Side-chain changes in a minibinder against a fungal SCP2 domain-containing protein

Target, a fungal SCP2 domain-containing protein: MSIAVEGFKSSALLTQIEEHLKTLTPAQRKEQVSKVKGVFQFNVKNEAGKVQTWTFDLKNGEGSINVGTINGVKPDITIELADQTFVDLADGKANGQKLFMSGKIKVKGAIMLATKLETVLKGAQAQTGFKAKL

Starting binder: SEEEEEEEEERMMEQFAKMAEEQFNKIAASGGEKAIERGAKFVAVMAFEMQLRILVLRIRYRRRQ

Backbone model:
């Protein structure tokens, strides 16, 4: 089932991410889920003013990317941004810090954010394949 | 080489952790619940951006193989 949505530039990006996740073994996917343990919702607004949701479930099973919400699963963090902003961040052409401070990236899920700081940092390390050094 | 790549990734993670801590401390300096919440949201955006960029670079690298 395709996760691409017509009219959204980020569809190509999200498809590439899904294809990458499919190259991982079940053990690799479960390890990623165990380190992140989070459900991330993205509300993306295109230039026509349409809003599309994608949900990354990195808390249950082997993980997934879904179009829309997941029934019975509340997101831990919801991020709202413009379609072009999403693509620009992926390409390294935009600054997320400035966009957050100016209100162009909005974050919801405040009840869990303060207690999730360690999880956010661990998620970044899991993405890089960080190796212990002693 | 693999050793050079591992060292570079470690430097990136150290720089990210330092930046994230500094920004969180600045935003949450008052110590109030809302300041802490805003600081956590800022760090969440930093982590999201970093994770996205690293993932995309990995995808683009592997496609060239």
């Amino acid at each position: 089932m395709s996760i691409a949505v017509e009219g959204f530039k980020s569809s190509a990006l999200l498809t590439q991410i899904e294809e990458h996740l499919k190259t991982l073994t079940p053990a690799q996917r479960k390890e990623q889920v165990s380190k992140v343990k989070g459900v991330f919702q993205f509300n993306v607004k295109n230039e026509a003013g349409k809003v599309q949701t994608w949900t990354f479930d990195l808390k249950n099973g082997e993980g997934s990317i879904n179009v829309g919400t997941i029934n019975g699963v509340k997101p831990d963090i919801t991020i709202e941004l413009a379609d072009q902003t999403f693509v620009d961040l992926a390409d390294g052409k935009a600054n997320g810090q400035k966009l957050f401070m100016s209100g162009k990236i909005k974050v919801k899920g405040a009840i869990m954010l303060a207690t999730k700081l360690e999880t956010v940092l661990k998620g970044a390390q899991a993405q890089t394949g960080f190796k212990a050094k002693l | 080489s693999e050793e050079e790549e591992e060292e570079e990734e470690e430097r990136m993670m150290e720089q990210f952790a330092k930046m994230a801590e500094e920004q969180f401390n600045k935003i949450a300096a008052s110590g109030g619940e809302k300041a802490i919440e805003r600081g956590a949201k800022f760090v969440a955006v930093m982590a999201f951006e970093m994770q996205l960029r690293i993932l995309v670079l990995r995808i683009r690298y592997r496609r060239r193989q």

All structures and binding effects described here were computed, and none was measured.

1. The first design changed binder Ala44 to Val and Glu49 to Gln, both in helix 2. Ala44 had only grazed target Ile77, while Glu49 lay against target Leu89 and hydrogen-bonded to the Gly96 backbone. The modelled interaction got stronger, and this design became the parent for further changes. Val44 packed against Ile77, and Gln49 kept the glutamate's contacts without its charge. Fuller nonpolar packing, easier burial of a neutral amide, or both may have helped.

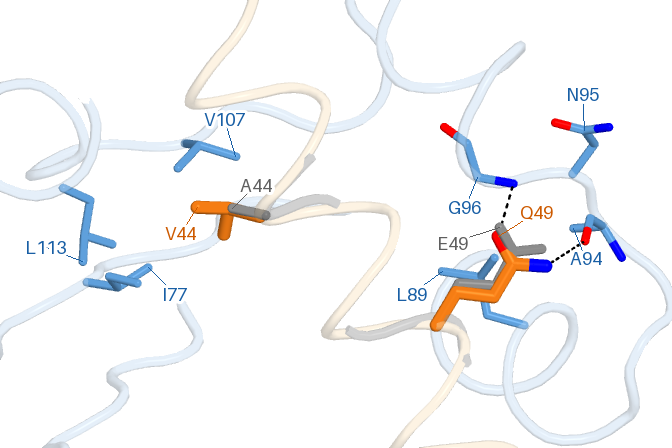
Ala44 to Val and Glu49 to Gln, with old side chains gray, new ones orange, and target residues including Ile77, Leu89 and Gly96 blue. Each close-up shows one of several predicted models, with close polar atoms joined by dashes; the text follows the consensus of the predictions, so the two can differ.

2. Binder Arg58, which skimmed target His20, became Tyr, and Arg62, which rested on His20 and hydrogen-bonded to target Thr23, became Ala. Predicted affinity hardly moved, so the parent stayed. Tyr58 settled against His20, but Ala62 had no lasting contact, and the binder lost packing with target Gln16 and Leu81. Gains and losses may have cancelled.

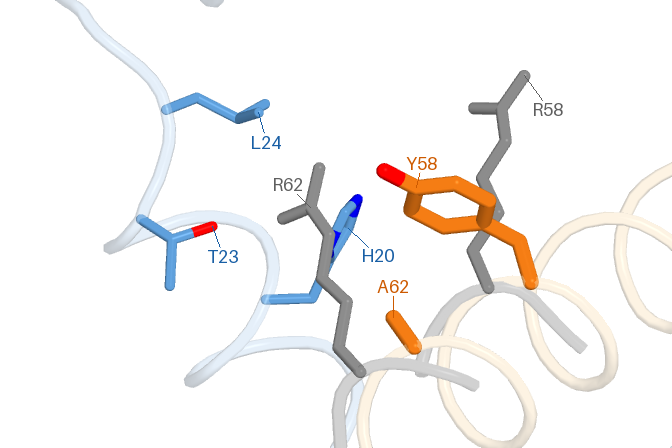
Arg58 to Tyr and Arg62 to Ala beside target His20, Thr23 and Leu24.

3. Ala17 to Lys and Ile36 to Lys altered both binder helices. Ala17 had brushed target Leu121 and Ala124, and Ile36 had brushed target Ala114. The design came out level in the prediction and was set aside. Lys17 just reached Leu121 and Lys36 held no contact, suggesting that these peripheral sites could leave a charge in solvent.

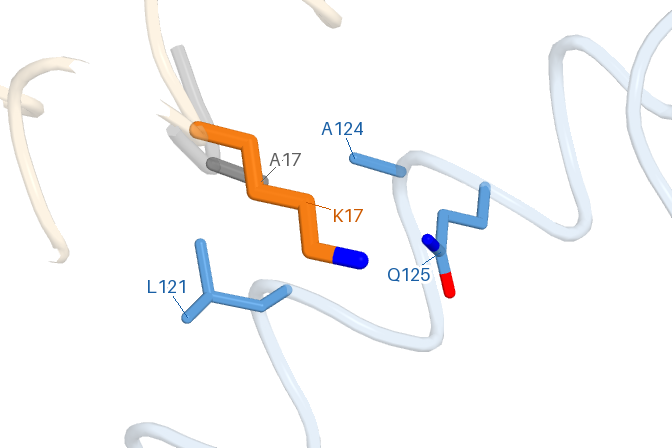
Ala17 to Lys near target Leu121, Ala124 and Gln125.

4. Binder Glu10 to Arg was paired with Arg58 to Tyr. Glu10, in helix 1, had no regular target partner, and Arg58 lightly touched target His20. The predicted effect was positive, making this the new parent. Tyr58 packed against His20, Arg10 stayed off the target, and binder Phe48 lost contact with target Leu81 and Leu89. Ring-to-ring packing may have paid off with Arg62 still present, unlike in design 2, although the charge reversal could also have been responsible.

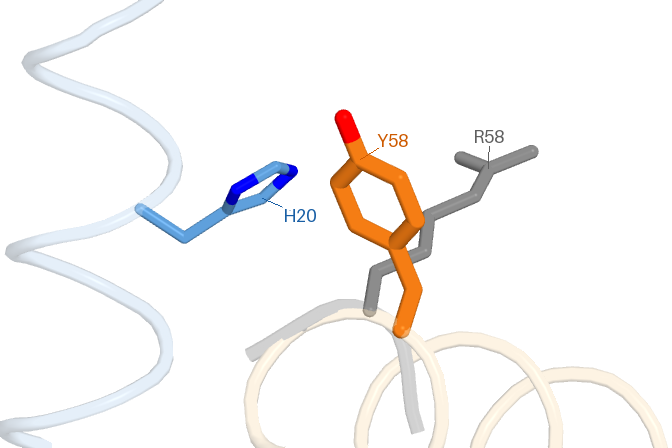
Arg58 to Tyr next to target His20.

5. Binder Met13, which lay against target Ala124, became Arg, and Lys34, which had no persistent contact, became Glu. This design came out ahead in the prediction and replaced the parent. Arg13 only grazed Ala124, and Glu34 remained free. Elsewhere, packing was gained with target Leu81 and Thr23, while some was lost with Leu113, Asp91 and His20. These contacts do not readily explain the gain.

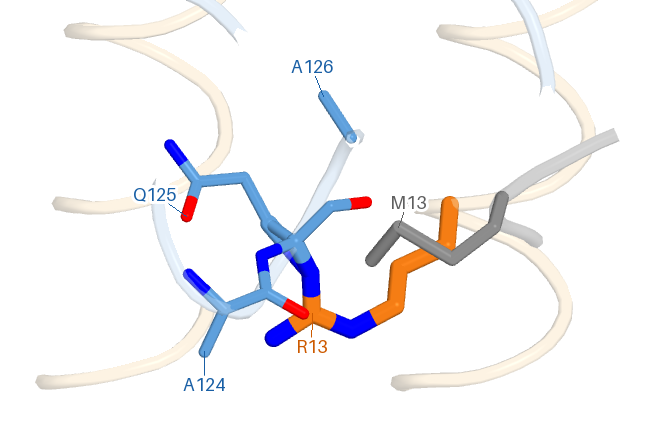
Met13 to Arg near target Ala124, Gln125 and Ala126, with the old binder laid onto the new pose.

6. Met12 to Ile and Lys18 to Arg changed two binder residues in helix 1 that did not engage the target. The predicted effect was neutral, and the parent was kept. Neither new side chain found a partner, but the binder shifted, adding contacts with target Gln97, Met101 and Val107 and giving up others with Leu117, Ala90 and Gly92. The exchange was apparently even.

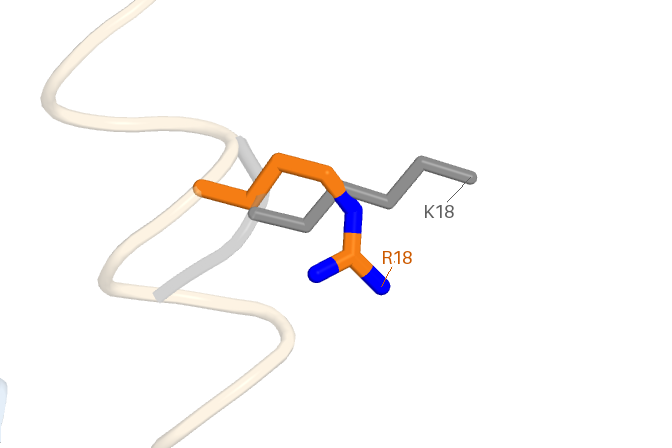
Lys18 to Arg, with no target residue close enough to draw.

7. Binder Ala35 to Gly came with Phe48 to Leu. Ala35 had no stable contact, whereas Phe48 sat among target Phe42, Ile79, Leu81 and Phe86. Predicted affinity decreased sharply, and the design was dropped. In a shifted pose, Leu48 reached only target Phe42 and Ile79, and binder Leu52 left target Leu13. The smaller side chain may have filled this hydrophobic patch less well, or glycine may have loosened helix 2.

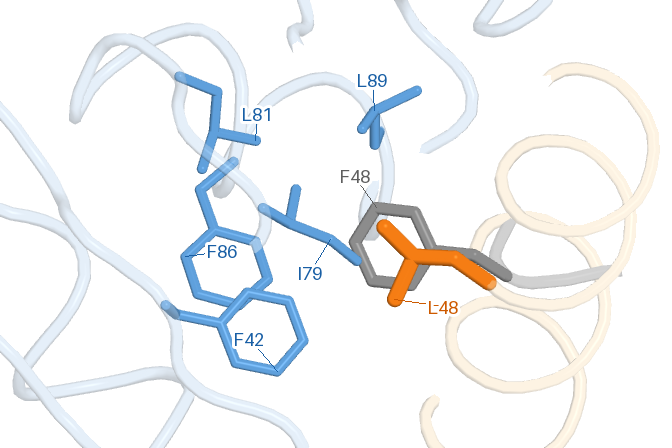
Phe48 to Leu among target Phe42, Ile79, Leu81, Phe86 and Leu89.

8. Arg13 to Met and Val44 to Ala restored two of the binder's starting residues. Arg13 had skimmed target Ala124, and Val44 had packed against target Ile77. The modelled interaction got weaker, so the parent stood. The binder moved, leaving Met13 faintly touching target Gln125 and Ala44 faintly touching Ile77 and Leu117. Poorer packing at position 44 would agree with design 1, though either reversal could have contributed.

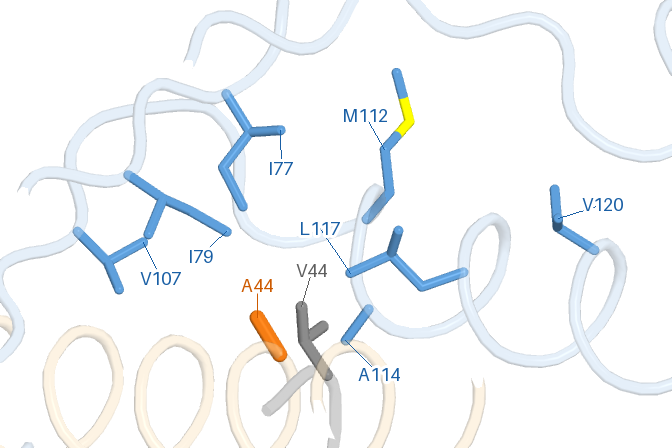
Val44 to Ala with target residues including Ile77, Ile79, Val107 and Leu117.

9. This design combined binder Glu33 to Val, Phe42 to Ile and Leu52 to Gln. Glu33 had been free, binder Phe42 had covered target Gln97, Phe100 and Met101, and Leu52 had nestled against target Leu13, Phe86, Leu89 and Ala90. It came out far behind in the prediction and was discarded. The binder could not be placed reliably, so its new contacts are unknown. Losing an aromatic face and putting an amide into a nonpolar site are both plausible causes.

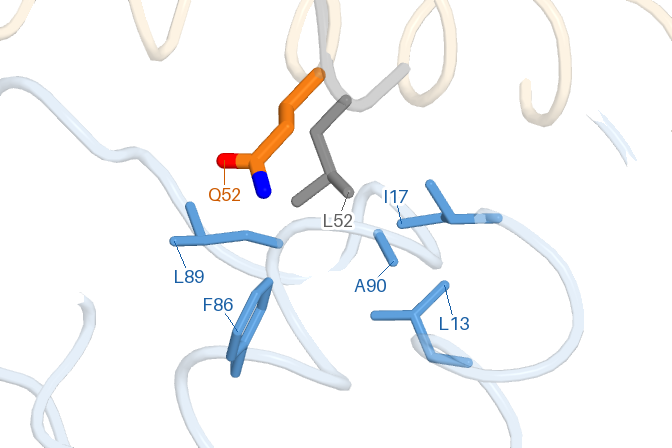
Leu52 to Gln laid onto the parent's pose, near target Leu13, Ile17, Phe86, Leu89 and Ala90.

10. Binder Phe16, which leaned on target Leu121, became Ile, and Ala47, which had no regular contact, became His. The predicted effect was strongly negative, and neither change was kept. Ile16 no longer engaged the target, and His47 only brushed Leu121. Isoleucine may have lacked the ring's reach, or the bulkier, more polar histidine may have fitted poorly in alanine's place.

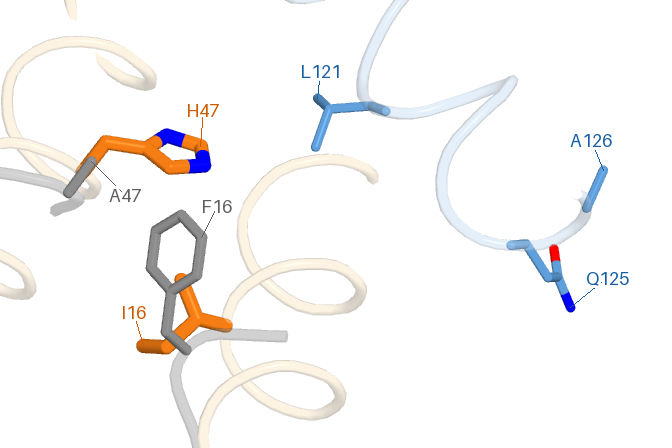
Phe16 to Ile and Ala47 to His near target Leu121, Gln125 and Ala126.

11. The binder next received Ala20 to Ser and Glu37 to Lys. Ala20 had no lasting target contact, and Glu37 just reached target Leu113. The modelled interaction got much weaker, leaving the parent in place. Ser20 remained unengaged, while Lys37 lay against target Ile111 in an altered pose that added packing with Val107, Leu113 and Ala114 and lost it with Thr23. The contacts do not account for so large a drop; serine's lower helix propensity or the reversed charge might.

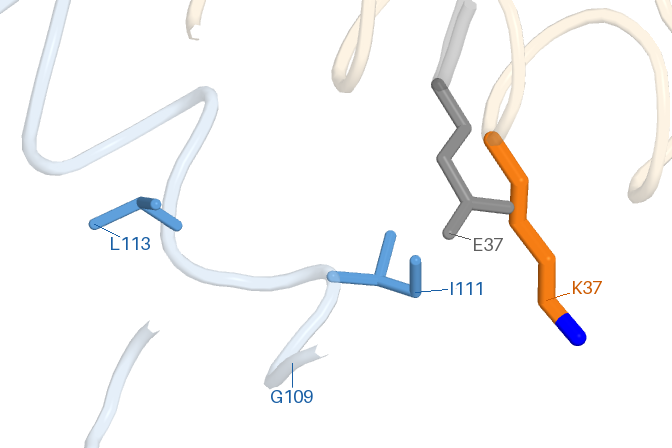
Glu37 to Lys beside target Gly109, Ile111 and Leu113.

12. Glu33 to Met and Arg38 to Val altered the start of the binder's helix 2. Glu33 had no target partner, while Arg38 stretched across target Phe100 and Met101. Predicted affinity decreased steeply, and the parent was retained. Met33 found no partner either, Val38 reached only Phe100, and more distant contacts with target Leu81, Gln16 and Thr23 disappeared. A short, branched valine may be a poor substitute for arginine's long chain, although removing Glu33, as in design 9, could also have mattered.

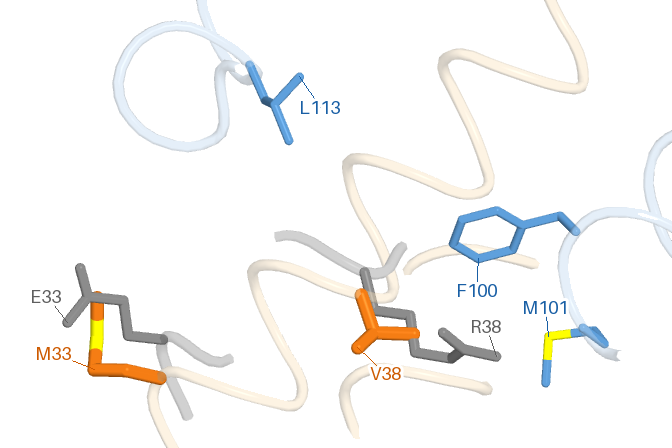
Arg38 to Val and Glu33 to Met with target Phe100, Met101 and Leu113.

13. Binder Gln23 to Gly, Phe48 to Leu and Leu55 to Ala were made together. Gln23 had no persistent contact, Phe48 touched target Phe42, Ile79, Leu81 and Phe86, and Leu55 touched target Ile17. Predicted affinity increased, and the design became the parent. Leu48 kept only target Phe42 and Ile79, Ala55 grazed Ile17, and binder Leu52 and Arg53 also lost contacts. However, binder Ile27, Val44 and Met46 gained packing with target Met101, Val107 and Gly96, respectively. Smaller side chains may have let other parts sit closer. Since Leu48 also appeared in design 7, its companion changes or its context evidently mattered.

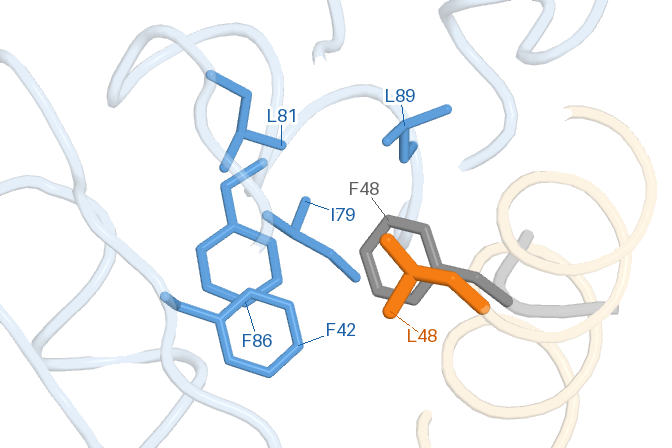
Phe48 to Leu surrounded by target Phe42, Ile79, Leu81, Phe86 and Leu89.

14. Binder Leu48, in contact with target Phe42 and Ile79, became Met, and Ile59, against target Gln16, Ile17 and His20, became Val. The modelled interaction was about as strong as before, and the parent stayed. Met48 additionally reached target Leu89, Val59 lost Ile17, and binder Arg63 met Gln16. Both sites seemed to tolerate a similar hydrophobic residue, though opposing effects could have balanced.

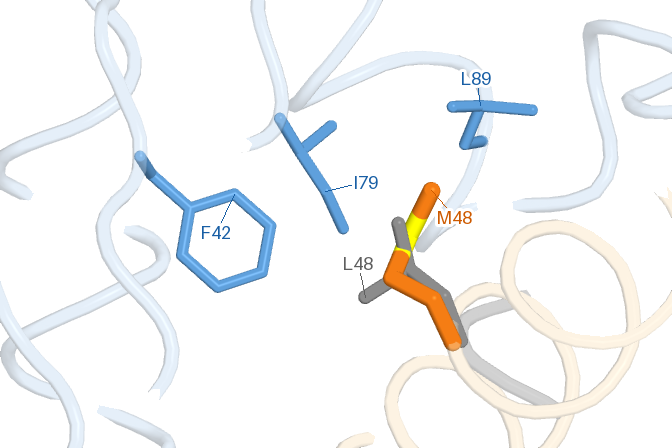
Leu48 to Met beside target Phe42, Ile79 and Leu89.

15. Binder Val44 to Lys accompanied Leu48 to Phe. Val44 had sat among target Ile77, Val107 and Leu113, and Leu48 against target Phe42 and Ile79. The design came out behind in the prediction and was not carried forward. Phe48 added target Leu81, Phe86 and Leu89, but Lys44 kept only Ile77, the pose moved, and binder Lys41 lost its hydrogen bond to the Val107 backbone. Binder Arg13 also approached the like charge of target Lys35. Placing a charge in valine's nonpolar niche plausibly outweighed any benefit from the ring.

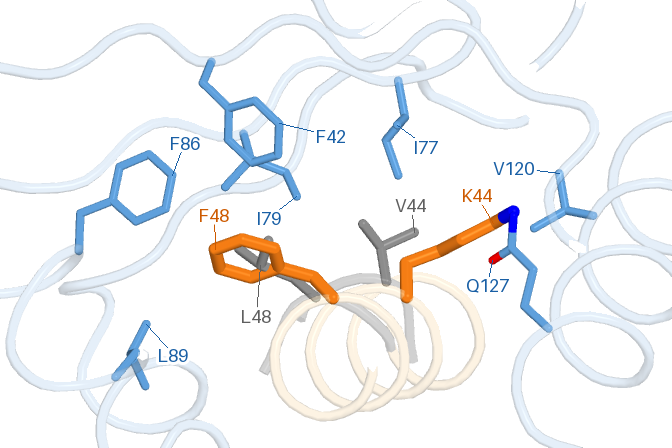
Val44 to Lys and Leu48 to Phe with target residues including Phe42, Ile77, Ile79 and Phe86.

16. Ala17 to Gly, Gly32 to Ser and Arg62 to Ala changed the binder's first helix, loop and second helix. Of the old residues, only Arg62 touched the target, lightly at Thr23. Predicted affinity was essentially unchanged, and the parent remained. Gly17 skimmed target Leu121, while Ser32 and Ala62 held no contacts. Binder Arg63 gained target Gln16, and Gln49 lost a hydrogen bond to the target's Ala94 backbone. The replaced side chains probably contributed little.

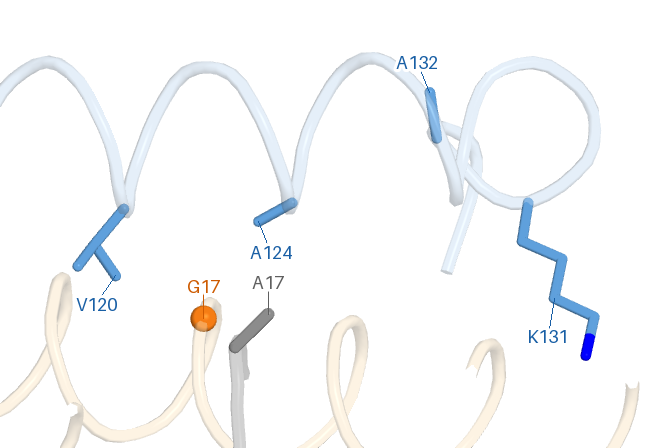
Ala17 to Gly near target Val120, Ala124, Lys131 and Ala132.

17. Binder Lys41 to Arg was combined with Leu48 to Lys. Lys41 had run along target Phe100, Val107 and Ala110, hydrogen-bonding to the Val107 backbone, and Leu48 had rested on target Phe42 and Ile79. The predicted effect was large and negative, so the parent was kept. No dependable pose emerged from which to read contacts. Burying a charge at position 48 is a likely cause, though arginine may also have fitted poorly at 41.

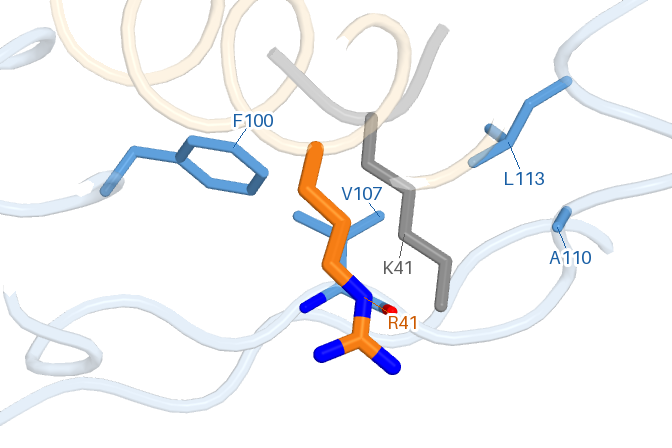
Lys41 to Arg laid onto the parent's pose, beside target Phe100, Val107, Ala110 and Leu113.

The best overall was design 13, which came out far ahead of the starting binder in the prediction and had a confidently modelled interface. It carried Glu10 to Arg, Met13 to Arg, Gln23 to Gly, Lys34 to Glu, Ala44 to Val, Phe48 to Leu, Glu49 to Gln, Leu55 to Ala and Arg58 to Tyr.

Final binder: SEEEEEEEERRMREQFAKMAEEGFNKIAASGGEEAIERGAKFVVVMALQMQLRIAVLYIRYRRRQ

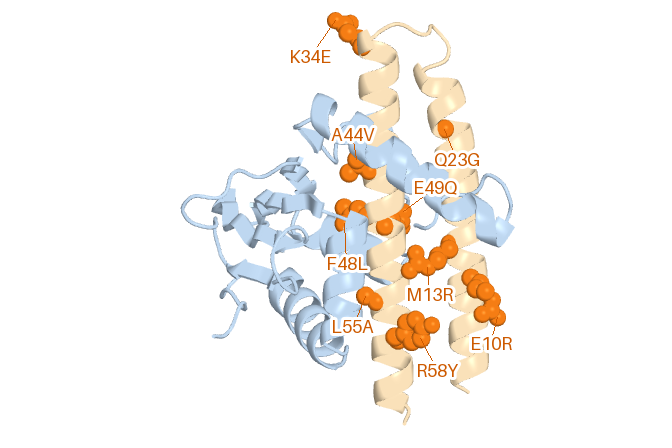
The final complex, with the target pale blue, the binder pale orange, and side chains that differ from the start as orange spheres.

Against this target, the predictions favor a hydrophobic face along binder helix 2. They favor valine at 44 against target Ile77, Val107 and Leu113, a nonpolar residue at 48 against target Phe42 and Ile79, and leucine at 52 against target Phe86 and Ala90. Leucine, methionine and phenylalanine each served at 48 in some setting, so extra contact there did not guarantee a better prediction. Around target Phe100, the favored binders kept long side chains at 38 and 41 and an aromatic ring at 42.

Polar groups found specific partners in the final model: binder Lys41 bonded to the backbone of target Val107, and Gln49 to those of Ala94 and Gly96. Binder Tyr58 and Ile59 covered target His20. Packing by binder Val43, Val45 and Val56 and the salt bridge from Arg60 to target Asp91 were also present, but went untested.

Because changes always came in groups, individual preferences remain inferences. The predictions argue against lysine at 44 or 48, a polar residue at 52, and smaller side chains at 38, 42 or 44. They also suggest caution with binder Phe16, Ala20, Glu33, Ala35, Glu37 and Ala47, whose replacement accompanied large predicted losses even though most had little contact with the target.